# Reviewing a minibinder for an Xre/MbcA/ParS-like antitoxin domain

The target is a bacterial antitoxin Xre/MbcA/ParS-like toxin-binding domain-containing protein: MSTLTEILSTDKIPAGEVSVFIKEIIQNTGVTEKTLAQAIGMSESQLHRMISKKSGNYRKHTVRPLERIAILVEEARKTLTAKGAKKWLNTPNPYLHDVAPILCLRSDKELEKVLSILASIKYGFPA

The starting design is a 77-residue minibinder: MTEEEMKEEFFKRAKERYPNVDDEILRKMAEKLLEELKDMVPPDIRNASEVALKYMLVVFLVHSPGKKFLEKEEEKQ

Predicted structure:
């Protein structure tokens, strides 16, 4: 109880850790900074600033879109090869109305839909 | 599913999606898309279910990478 409450009450995410996290996302997905900014609802200038910022903190809600990307990227890399995950994440998908999976993360519901497509691939469920 | 069977499935789906494209071009597409599938998917998943391959990955690959292949073929004109 206290551990979960402490995590949920924490609203100080070190900017240096966010910077490293964004760089890892870019490296692991092959997305451009333009595409990533679009995926998380930020301008390219704001994203570049987040990549460059070494000190200070962000609030949890500011980094939550990055958490959705991390969940998707991890699941894609568990399901596909490293090359395959990069290609799949960045390629328009007919089951997502011709939008790339990496761009379908504006809400938890959108993340759930994209994860269900990956689960269908991984476990052989009919679509 | 053998590679020959997968290649034929790619061709069938390509013909359904691009009915006005020459069969020879669609056969070239099927060969290229099969190689892309092999790069994307670990062997254990390739053998897991024909349904997953036919509906999720073949349809995906024909839809977007296949369209890109056709655009490049038109540039060669």
């Amino acid at each position: 109880m206290s551990t979960l409450t402490e995590i949920l009450s924490t609203d100080k995410i070190p900017a240096g850790e966010v910077s490293v996290f964004i760089k890892e996302i870019i490296q692991n997905t092959g997305v451009t900074e333009k595409t990533l900014a679009q995926a998380i609802g930020m301008s390219e200038s704001q994203l570049h600033r987040m990549i460059s910022k070494k000190s200070g903190n962000y609030r949890k809600h500011t980094v939550r879109p990055l958490e959705r990307i991390a969940i998707l990227v991890e699941e894609a890399r568990k399901t596909l090869t490293a090359k395959g995950a990069k290609k799949w994440l960045n390629t328009p998908n007919p089951y997502l109305h011709d939008v790339a999976p990496i761009l379908c993360l504006r809400s938890d519901k959108e993340l759930e839909k994209v994860l269900s497509i990956l689960a269908s691939i991984k476990y052989g469920f009919p679509a | 599913m053998t590679e020959e069977e997968m290649k034929e499935e790619f061709f069938k789906r390509a013909k359904e999606r691009y009915p006005n494209v020459d069969d020879e071009i669609l056969r070239k597409m099927a060969e290229k898309l099969l190689e892309e599938l092999k790069d994307m998917v670990p062997p254990d998943i390739r053998n897991a279910s024909e349904v997953a391959l036919k509906y999720m990955l073949v349809v995906f690959l024909v839809h977007s990478p296949g369209k890109k292949f056709l655009e490049k073929e038109e540039e060669k004109q």

The site spans the target's Thr79 to Asp98 and its tail, from Ile117 to Ala127. The binder meets it with its second and third helices and the loop between them. Below, residues numbered 78 or higher belong to the target, and lower numbers to the binder unless stated.

All structures and outcomes here are computed, with no affinity measurements behind them. Each mutant is built on and compared with the parent sequence, the best design so far.

## Glu36 to Phe, Val51 to Ile, Leu57 to Met, Val59 to Thr

Glu36 forms a salt bridge with Lys87, while Val51, Leu57 and Val59 rest on Pro126, Ile121 and Tyr95 respectively. The set is predicted to underperform the parent sequence badly and is dropped. No reliable pose emerges. Losing the salt bridge may matter, but no mutation is isolated.

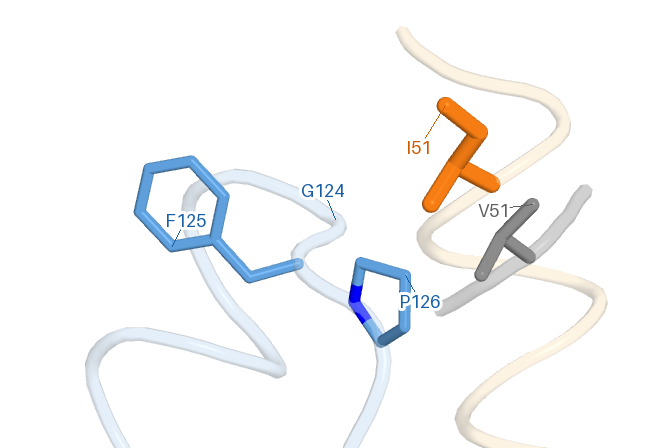
Val51 to Ile near the target's Pro126, with the old side chain gray, the new one orange and target residues blue. Each close-up shows one of several predicted models, with close polar atoms joined by dashes; the text counts only contacts that most of the models share.

## Met56 to Thr

Met56, on the third helix, lies across Tyr95, Ile117, Ser120, Ile121 and Ala127. Binding is expected to be much stronger, and this becomes the parent sequence. Thr56 keeps Ile121 and hydrogen-bonds to Ser120. A short side chain with a hydroxyl apparently suits this spot better than a long hydrophobic one, despite touching less.

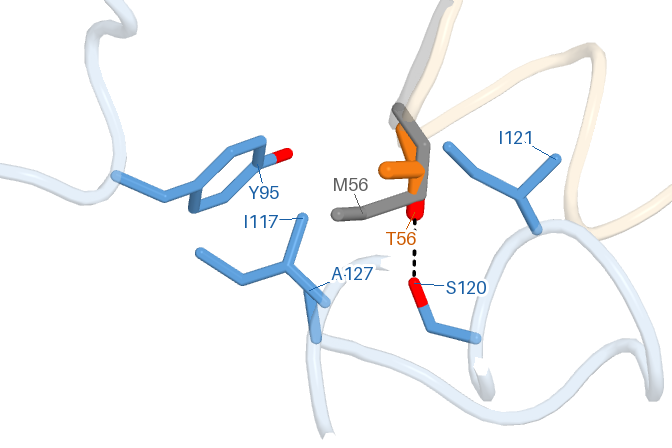
Met56 to Thr beside the target's Tyr95, Ser120 and Ile121.

## Pro42 to Leu, Ile45 to Val

In the loop, Pro42 sits against Leu80 and Thr81, and Ile45 grazes Thr79, Ile121 and Lys122. The pair reduces predicted affinity and is discarded. Leu42 spreads along Lys78 to Thr81 and makes a backbone hydrogen bond with Thr79. Val45 rests on Thr79, while Ala52 loses Ile121. Removing proline may loosen the loop, but the contacts do not settle this.

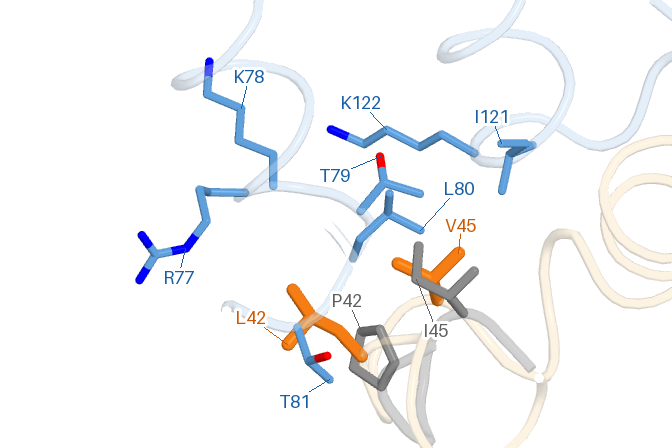
Pro42 to Leu and Ile45 to Val near the target's Lys78 to Thr81.

## Lys7 to Arg, Thr56 to Gly, His63 to Gln, Pro65 to Asp

Lys7 has no steady target contact, Thr56 engages Ser120 and Ile121, His63 meets Pro94 and Asp98, and Pro65 brushes Lys87. The mutant underperforms in the prediction and is set aside.

Gln63 preserves histidine's contacts and Asp65 forms a salt bridge with Lys87, but Gly56 loses the Ser120 bond. Met40 also leaves Trp88, and Ser64 loses its bond to the Pro92 backbone. Glycine, which lacks a side chain and destabilizes helices, is a plausible cause.

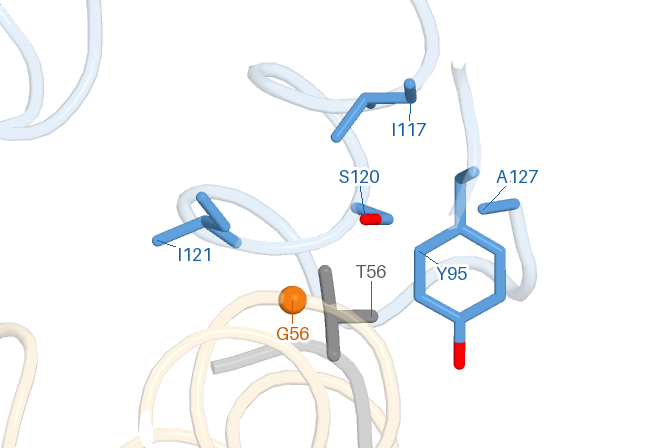
Thr56 to Gly beside the target's Ser120 and Ile121.

## Pro42 to Leu

Here only Pro42, against Leu80 and Thr81, changes. Binding is expected to be much weaker, so the parent sequence stays. The model finds no dependable pose, suggesting that in this background the loop relies on proline's rigidity.

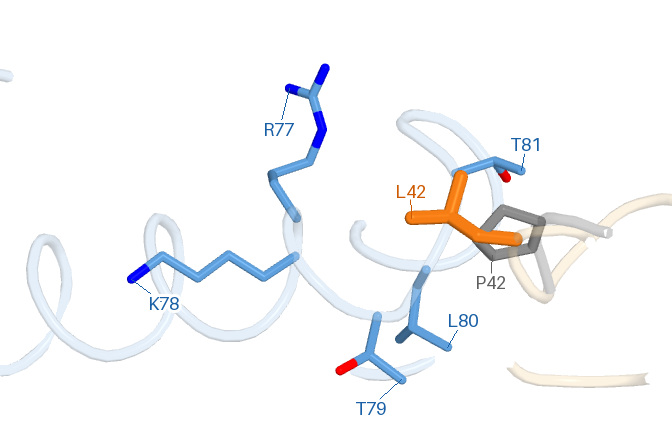
Pro42 to Leu near the target's Leu80 and Thr81.

## Val41 to Leu, Asp44 to Glu, Leu57 to Phe, Pro65 to Leu

Val41 skims Leu80 and Thr81, Asp44 has no steady contact, Leu57 lies on Ile121, and Pro65 brushes Lys87. The set enhances predicted affinity and is carried forward.

Phe57 stays on Ile121, Leu41 and Leu65 touch the target only lightly, and Glu44 remains uninvolved. Fuller hydrophobic packing or removing a proline from the third helix could help, though neither is tested separately.

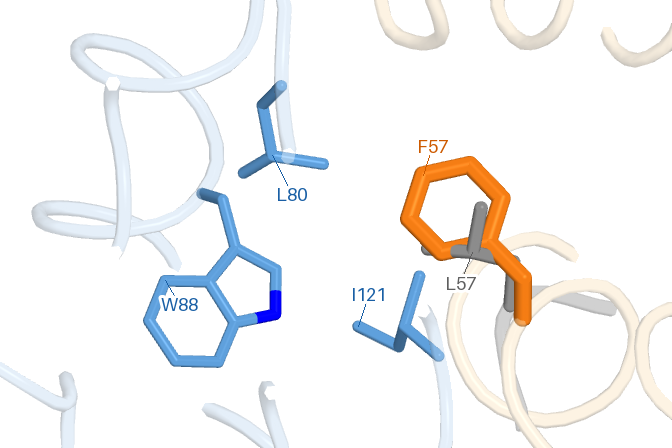
Leu57 to Phe beside the target's Leu80, Trp88 and Ile121.

## Pro42 to Leu, Lys54 to Ser

Pro42 now rests on Leu80 alone, and Lys54, also in the loop, has no steady partner. The pair is predicted to outperform the parent sequence and replaces it.

Leu42 covers Lys78 to Thr81 and bonds to Thr79 through the backbone. Ser54 hydrogen-bonds to the Ser120 backbone and contacts Ile121. Ile45 settles on Thr79 and Thr56 on Tyr95 and Ser120, while Ala52 releases Gly124 and Tyr55 loses its backbone bond to Tyr95. Leucine's value evidently depends on context: Ser54 or the preceding mutations may steady the loop enough to accommodate it.

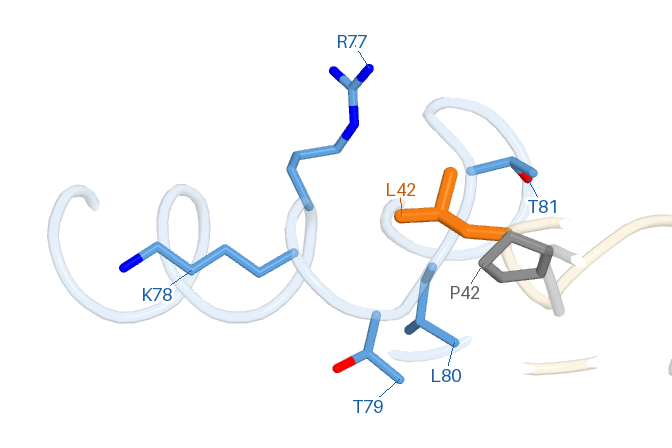
Pro42 to Leu along the target's Arg77 to Thr81.

## Ile45 to Val, Tyr55 to Lys

Ile45 lies against Thr79 and Lys122, and Tyr55 grazes Tyr95 and Gly124. Binding is expected to be about the same, and the parent sequence stays. Val45 keeps both partners and Lys55 skims Tyr95, although His63 loses its Asp98 bond. Neither that bond nor the tyrosine ring seems essential here.

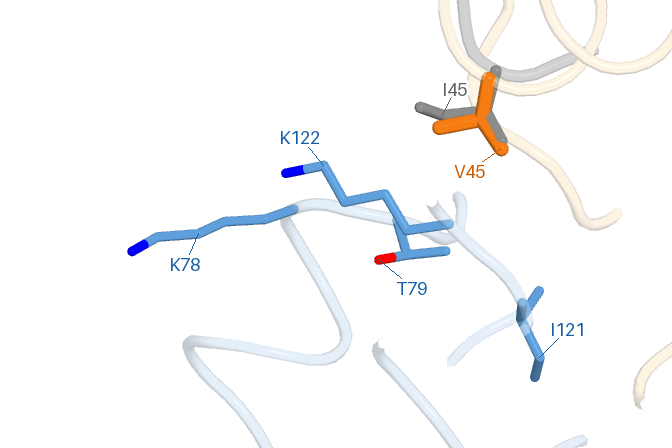
Ile45 to Val beside the target's Thr79 and Lys122.

## Asp39 to Glu

Asp39, on the second helix, bonds to Thr81 through its backbone. The mutation is roughly neutral for predicted affinity and is not kept. Glu39 retains the bond and reaches Lys83 for a salt bridge, which may be too exposed to water to add much.

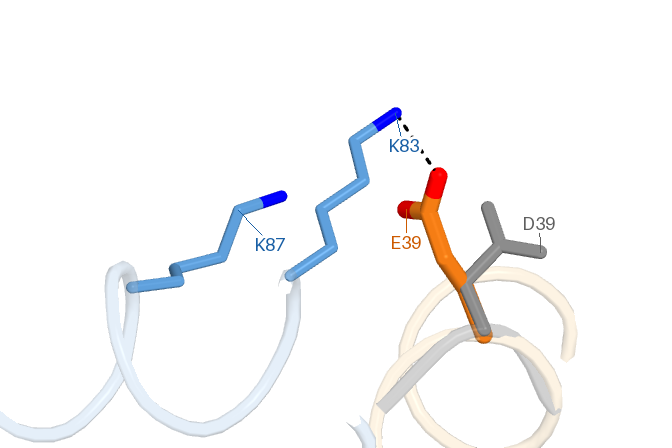
Asp39 to Glu near the target's Lys83 and Lys87.

## Asp39 to Glu, Ile45 to Val

Asp39 bonds to Thr81, and Ile45 touches Thr79 and Lys122. The computed result about matches the parent sequence, which stays. Those contacts persist and the Lys83 salt bridge reappears, again without evident benefit.

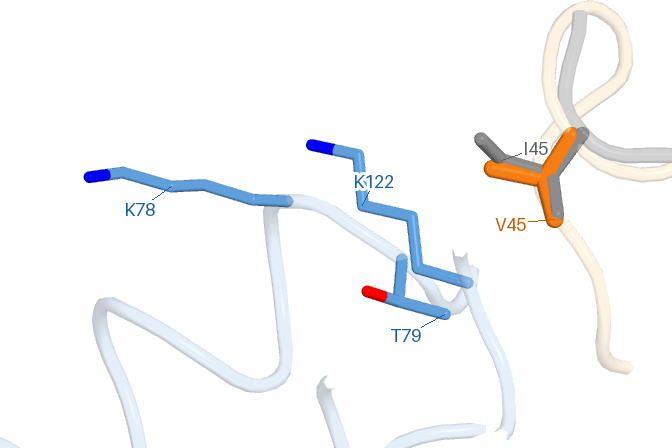
Ile45 to Val near the target's Lys78, Thr79 and Lys122.

## Glu74 to Lys

Glu74, late in the third helix, has no steady target contact. Binding is expected to be neither stronger nor weaker, and the mutation is left out. Lys74 finds no partner either, which probably explains why reversing the charge matters little.

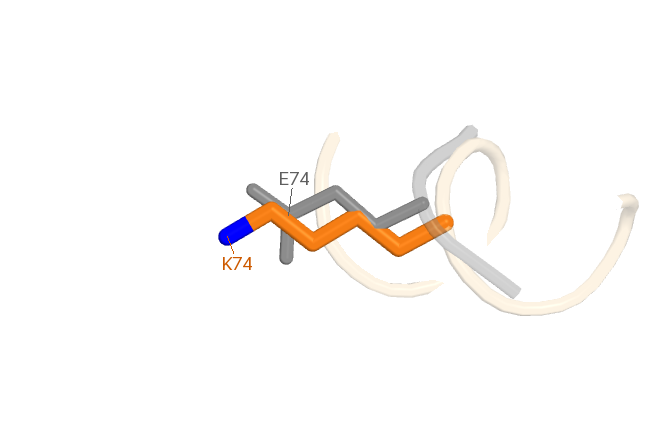
Glu74 to Lys, with no target residue close enough to draw.

## Phe60 to Gln

Phe60, on the third helix, presses against Trp88, Thr91 and Asn93. The mutation reduces predicted affinity and is rejected. Gln60 hydrogen-bonds to Trp88 and Asn93 and lies along Asn93 to Tyr95, while Ser64 loses its Pro92 bond. The new polar contacts apparently cannot replace a ring packed against tryptophan.

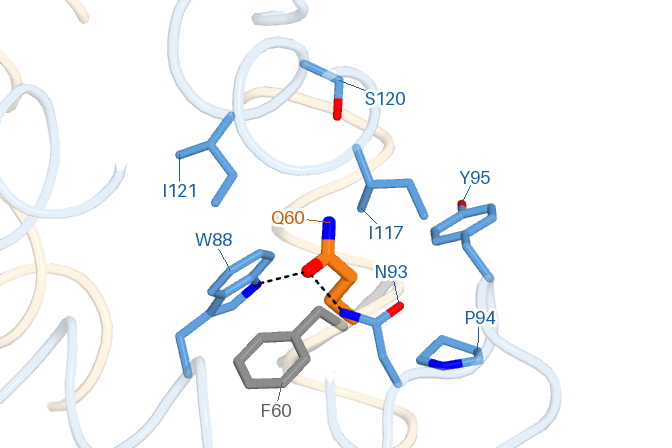
Phe60 to Gln beside the target's Trp88, Asn93, Pro94 and Tyr95.

## Asp39 to Gln, Phe60 to Tyr

Asp39 bonds to Thr81, and Phe60 contacts Trp88, Thr91 and Asn93. The pair is predicted to roughly match the parent sequence and is not adopted. Gln39 keeps the backbone bond, and Tyr60 rests on Trp88, Thr91 and Pro94. Either aromatic ring seems to serve.

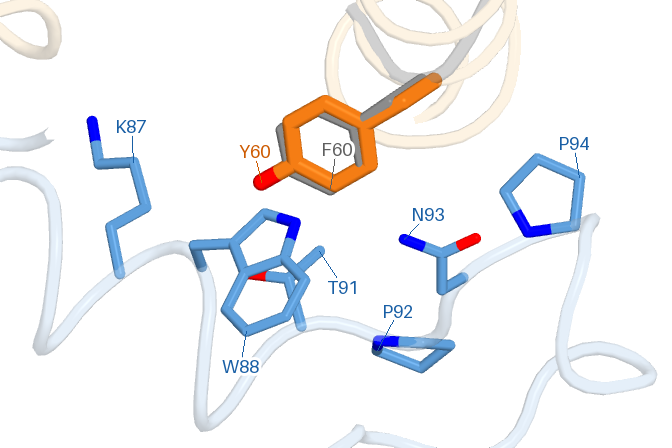
Phe60 to Tyr beside the target's Trp88, Thr91 and Pro94.

## Leu42 to Ile, Phe57 to Tyr, Phe60 to Leu, Leu65 to Tyr

Leu42 covers Lys78 to Thr81, Phe57 meets Ile121, Phe60 meets Trp88, Thr91 and Asn93, and Leu65 touches Lys87. Binding is expected to be much weaker, and the set is dropped.

Ile42 loses Lys78, and Leu60 touches only Asn93 and Pro94. Tyr57 keeps Ile121 and Tyr65 adds a Thr91 hydrogen bond, but Ser54 leaves Ile121 and Thr56 loses its Ser120 bond. Losing the ring against Trp88 is one likely contributor among several.

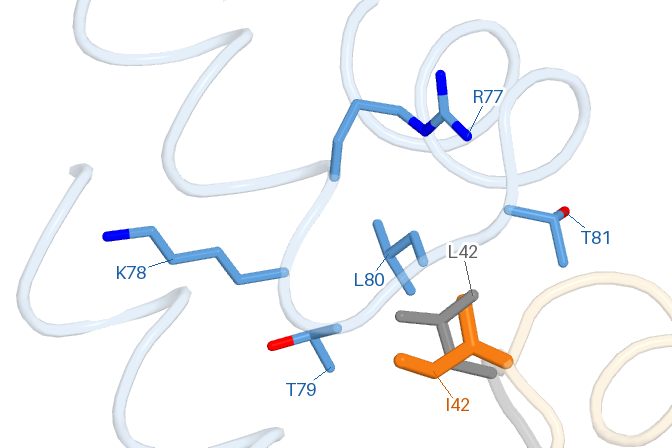
Leu42 to Ile along the target's Arg77 to Thr81.

## Glu36 to Lys, Tyr55 to Arg, Thr56 to Val, Lys68 to Arg

Glu36 pairs with Lys87, and Thr56 bonds to Ser120 beside Tyr95. Tyr55 grazes Tyr95 and Gly124, and Lys68 grazes Thr91. The set sharply reduces predicted affinity and is discarded. No trustworthy pose remains. Lys36 could repel Lys87, and Val56 lacks the hydroxyl for Ser120, but their effects cannot be separated.

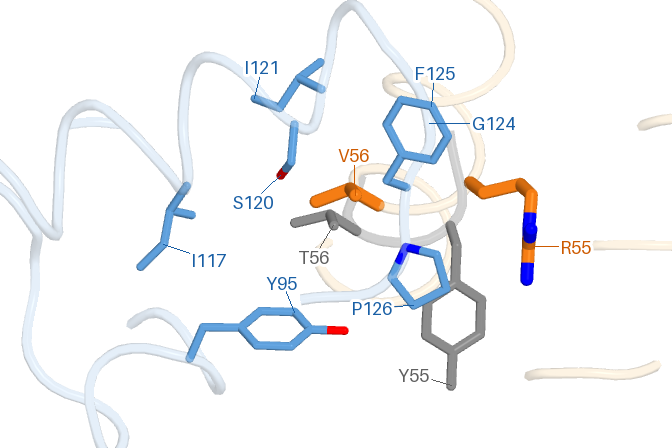
Thr56 to Val and Tyr55 to Arg, laid onto the parent sequence's pose near the target's Tyr95 and Ser120.

## Asp39 to Pro, Ile45 to Val

Asp39 bonds to Thr81, and Ile45 rests on Thr79 and Lys122. The prediction falls far below the parent sequence, which stays. These contacts survive, so they do not explain the loss. Since Val45 is tolerated in other mutants of this parent sequence, proline probably strains the second helix.

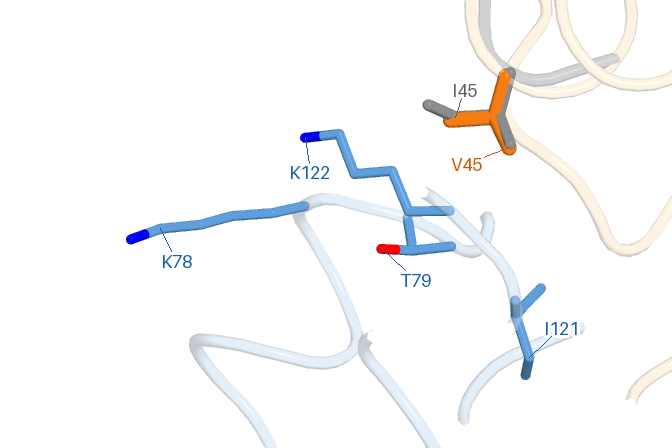
Ile45 to Val beside the target's Thr79, Ile121 and Lys122.

## Leu42 to Pro, Ser54 to Lys, Thr56 to Met, Phe57 to Leu

These mutations restore starting residues where Leu42 covers Lys78 to Thr81, Ser54 and Thr56 bond to Ser120, and Phe57 meets Ile121. Binding is expected to be much weaker, and the reversions are dropped.

Pro42 touches only Leu80, and both Ser120 bonds vanish, although Leu57 keeps Ile121. Ala52 regains Gly124, but Met40 and Leu65 leave Lys87, and Ile45 leaves Lys122. The binder appears to lose its hold on both sides of the site.

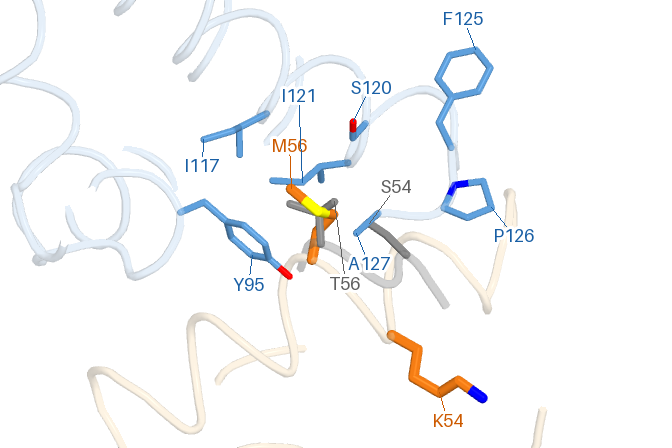
Thr56 to Met and Ser54 to Lys near the target's Tyr95, Ser120 and Ile121.

## Ala52 to Gly

Ala52, in the loop, has no steady target contact. The mutation is about neutral for predicted affinity and is not retained. Gly52 makes none either, so the methyl group seems dispensable.

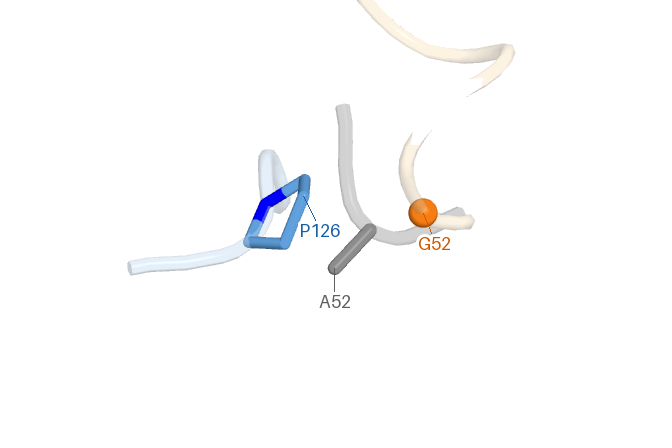
Ala52 to Gly near the target's Pro126.

## Ser54 to Phe, His63 to Gln

Ser54 bonds to the Ser120 backbone and touches Ile121, while His63 contacts Pro94 and Asp98. The pair is predicted to underperform heavily and is rejected. No credible pose is found. Gln63 preserved its contacts earlier, so suspicion falls on Phe54, which is bulky and lacks the hydroxyl.

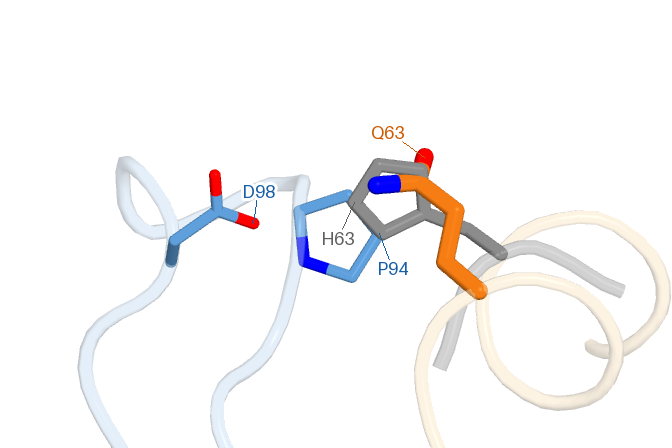
His63 to Gln beside the target's Pro94 and Asp98.

## The resulting design

The best design carries Val41 to Leu, Pro42 to Leu, Asp44 to Glu, Lys54 to Ser, Met56 to Thr, Leu57 to Phe and Pro65 to Leu. It has a confidently modelled interface and is predicted to bind far better than the start.

Its sequence is: MTEEEMKEEFFKRAKERYPNVDDEILRKMAEKLLEELKDMLLPEIRNASEVALSYTFVVFLVHSLGKKFLEKEEEKQ

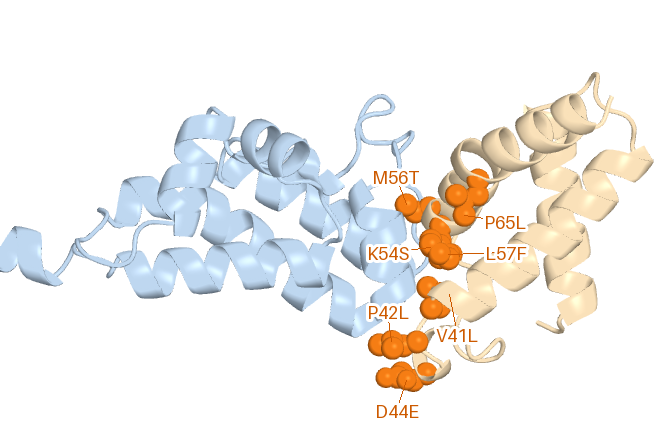
The whole final complex, with the target pale blue, the binder pale orange and side chains that differ from the start as orange spheres.

## What this target wants

The predictions favor small hydroxyl side chains facing Ser120. Thr56 is the clearest single gain, and Ser54 is supported in combination. They also favor hydrophobic packing: an aromatic ring at 60 against Trp88, Phe57 on Ile121, and Leu42 along Lys78 to Thr81. Leu42 is favored only alongside the other retained mutations.

Met40 against Thr81 and Trp88, Val59 on Pro94 and Tyr95, His63 near Asp98, Ser64 at Pro92 and an acidic residue at 36 for Lys87 complete the modelled interface, though none is tested alone. Positions 45, 52, 55 and 74 tolerate the modest or peripheral changes seen in neutral mutants.

The predictions argue against proline at 39, long or bulky side chains at 54 and 56, and losing the hydroxyl at 56 or the ring at 60. Added salt bridges at the rim bring no evident predicted gain.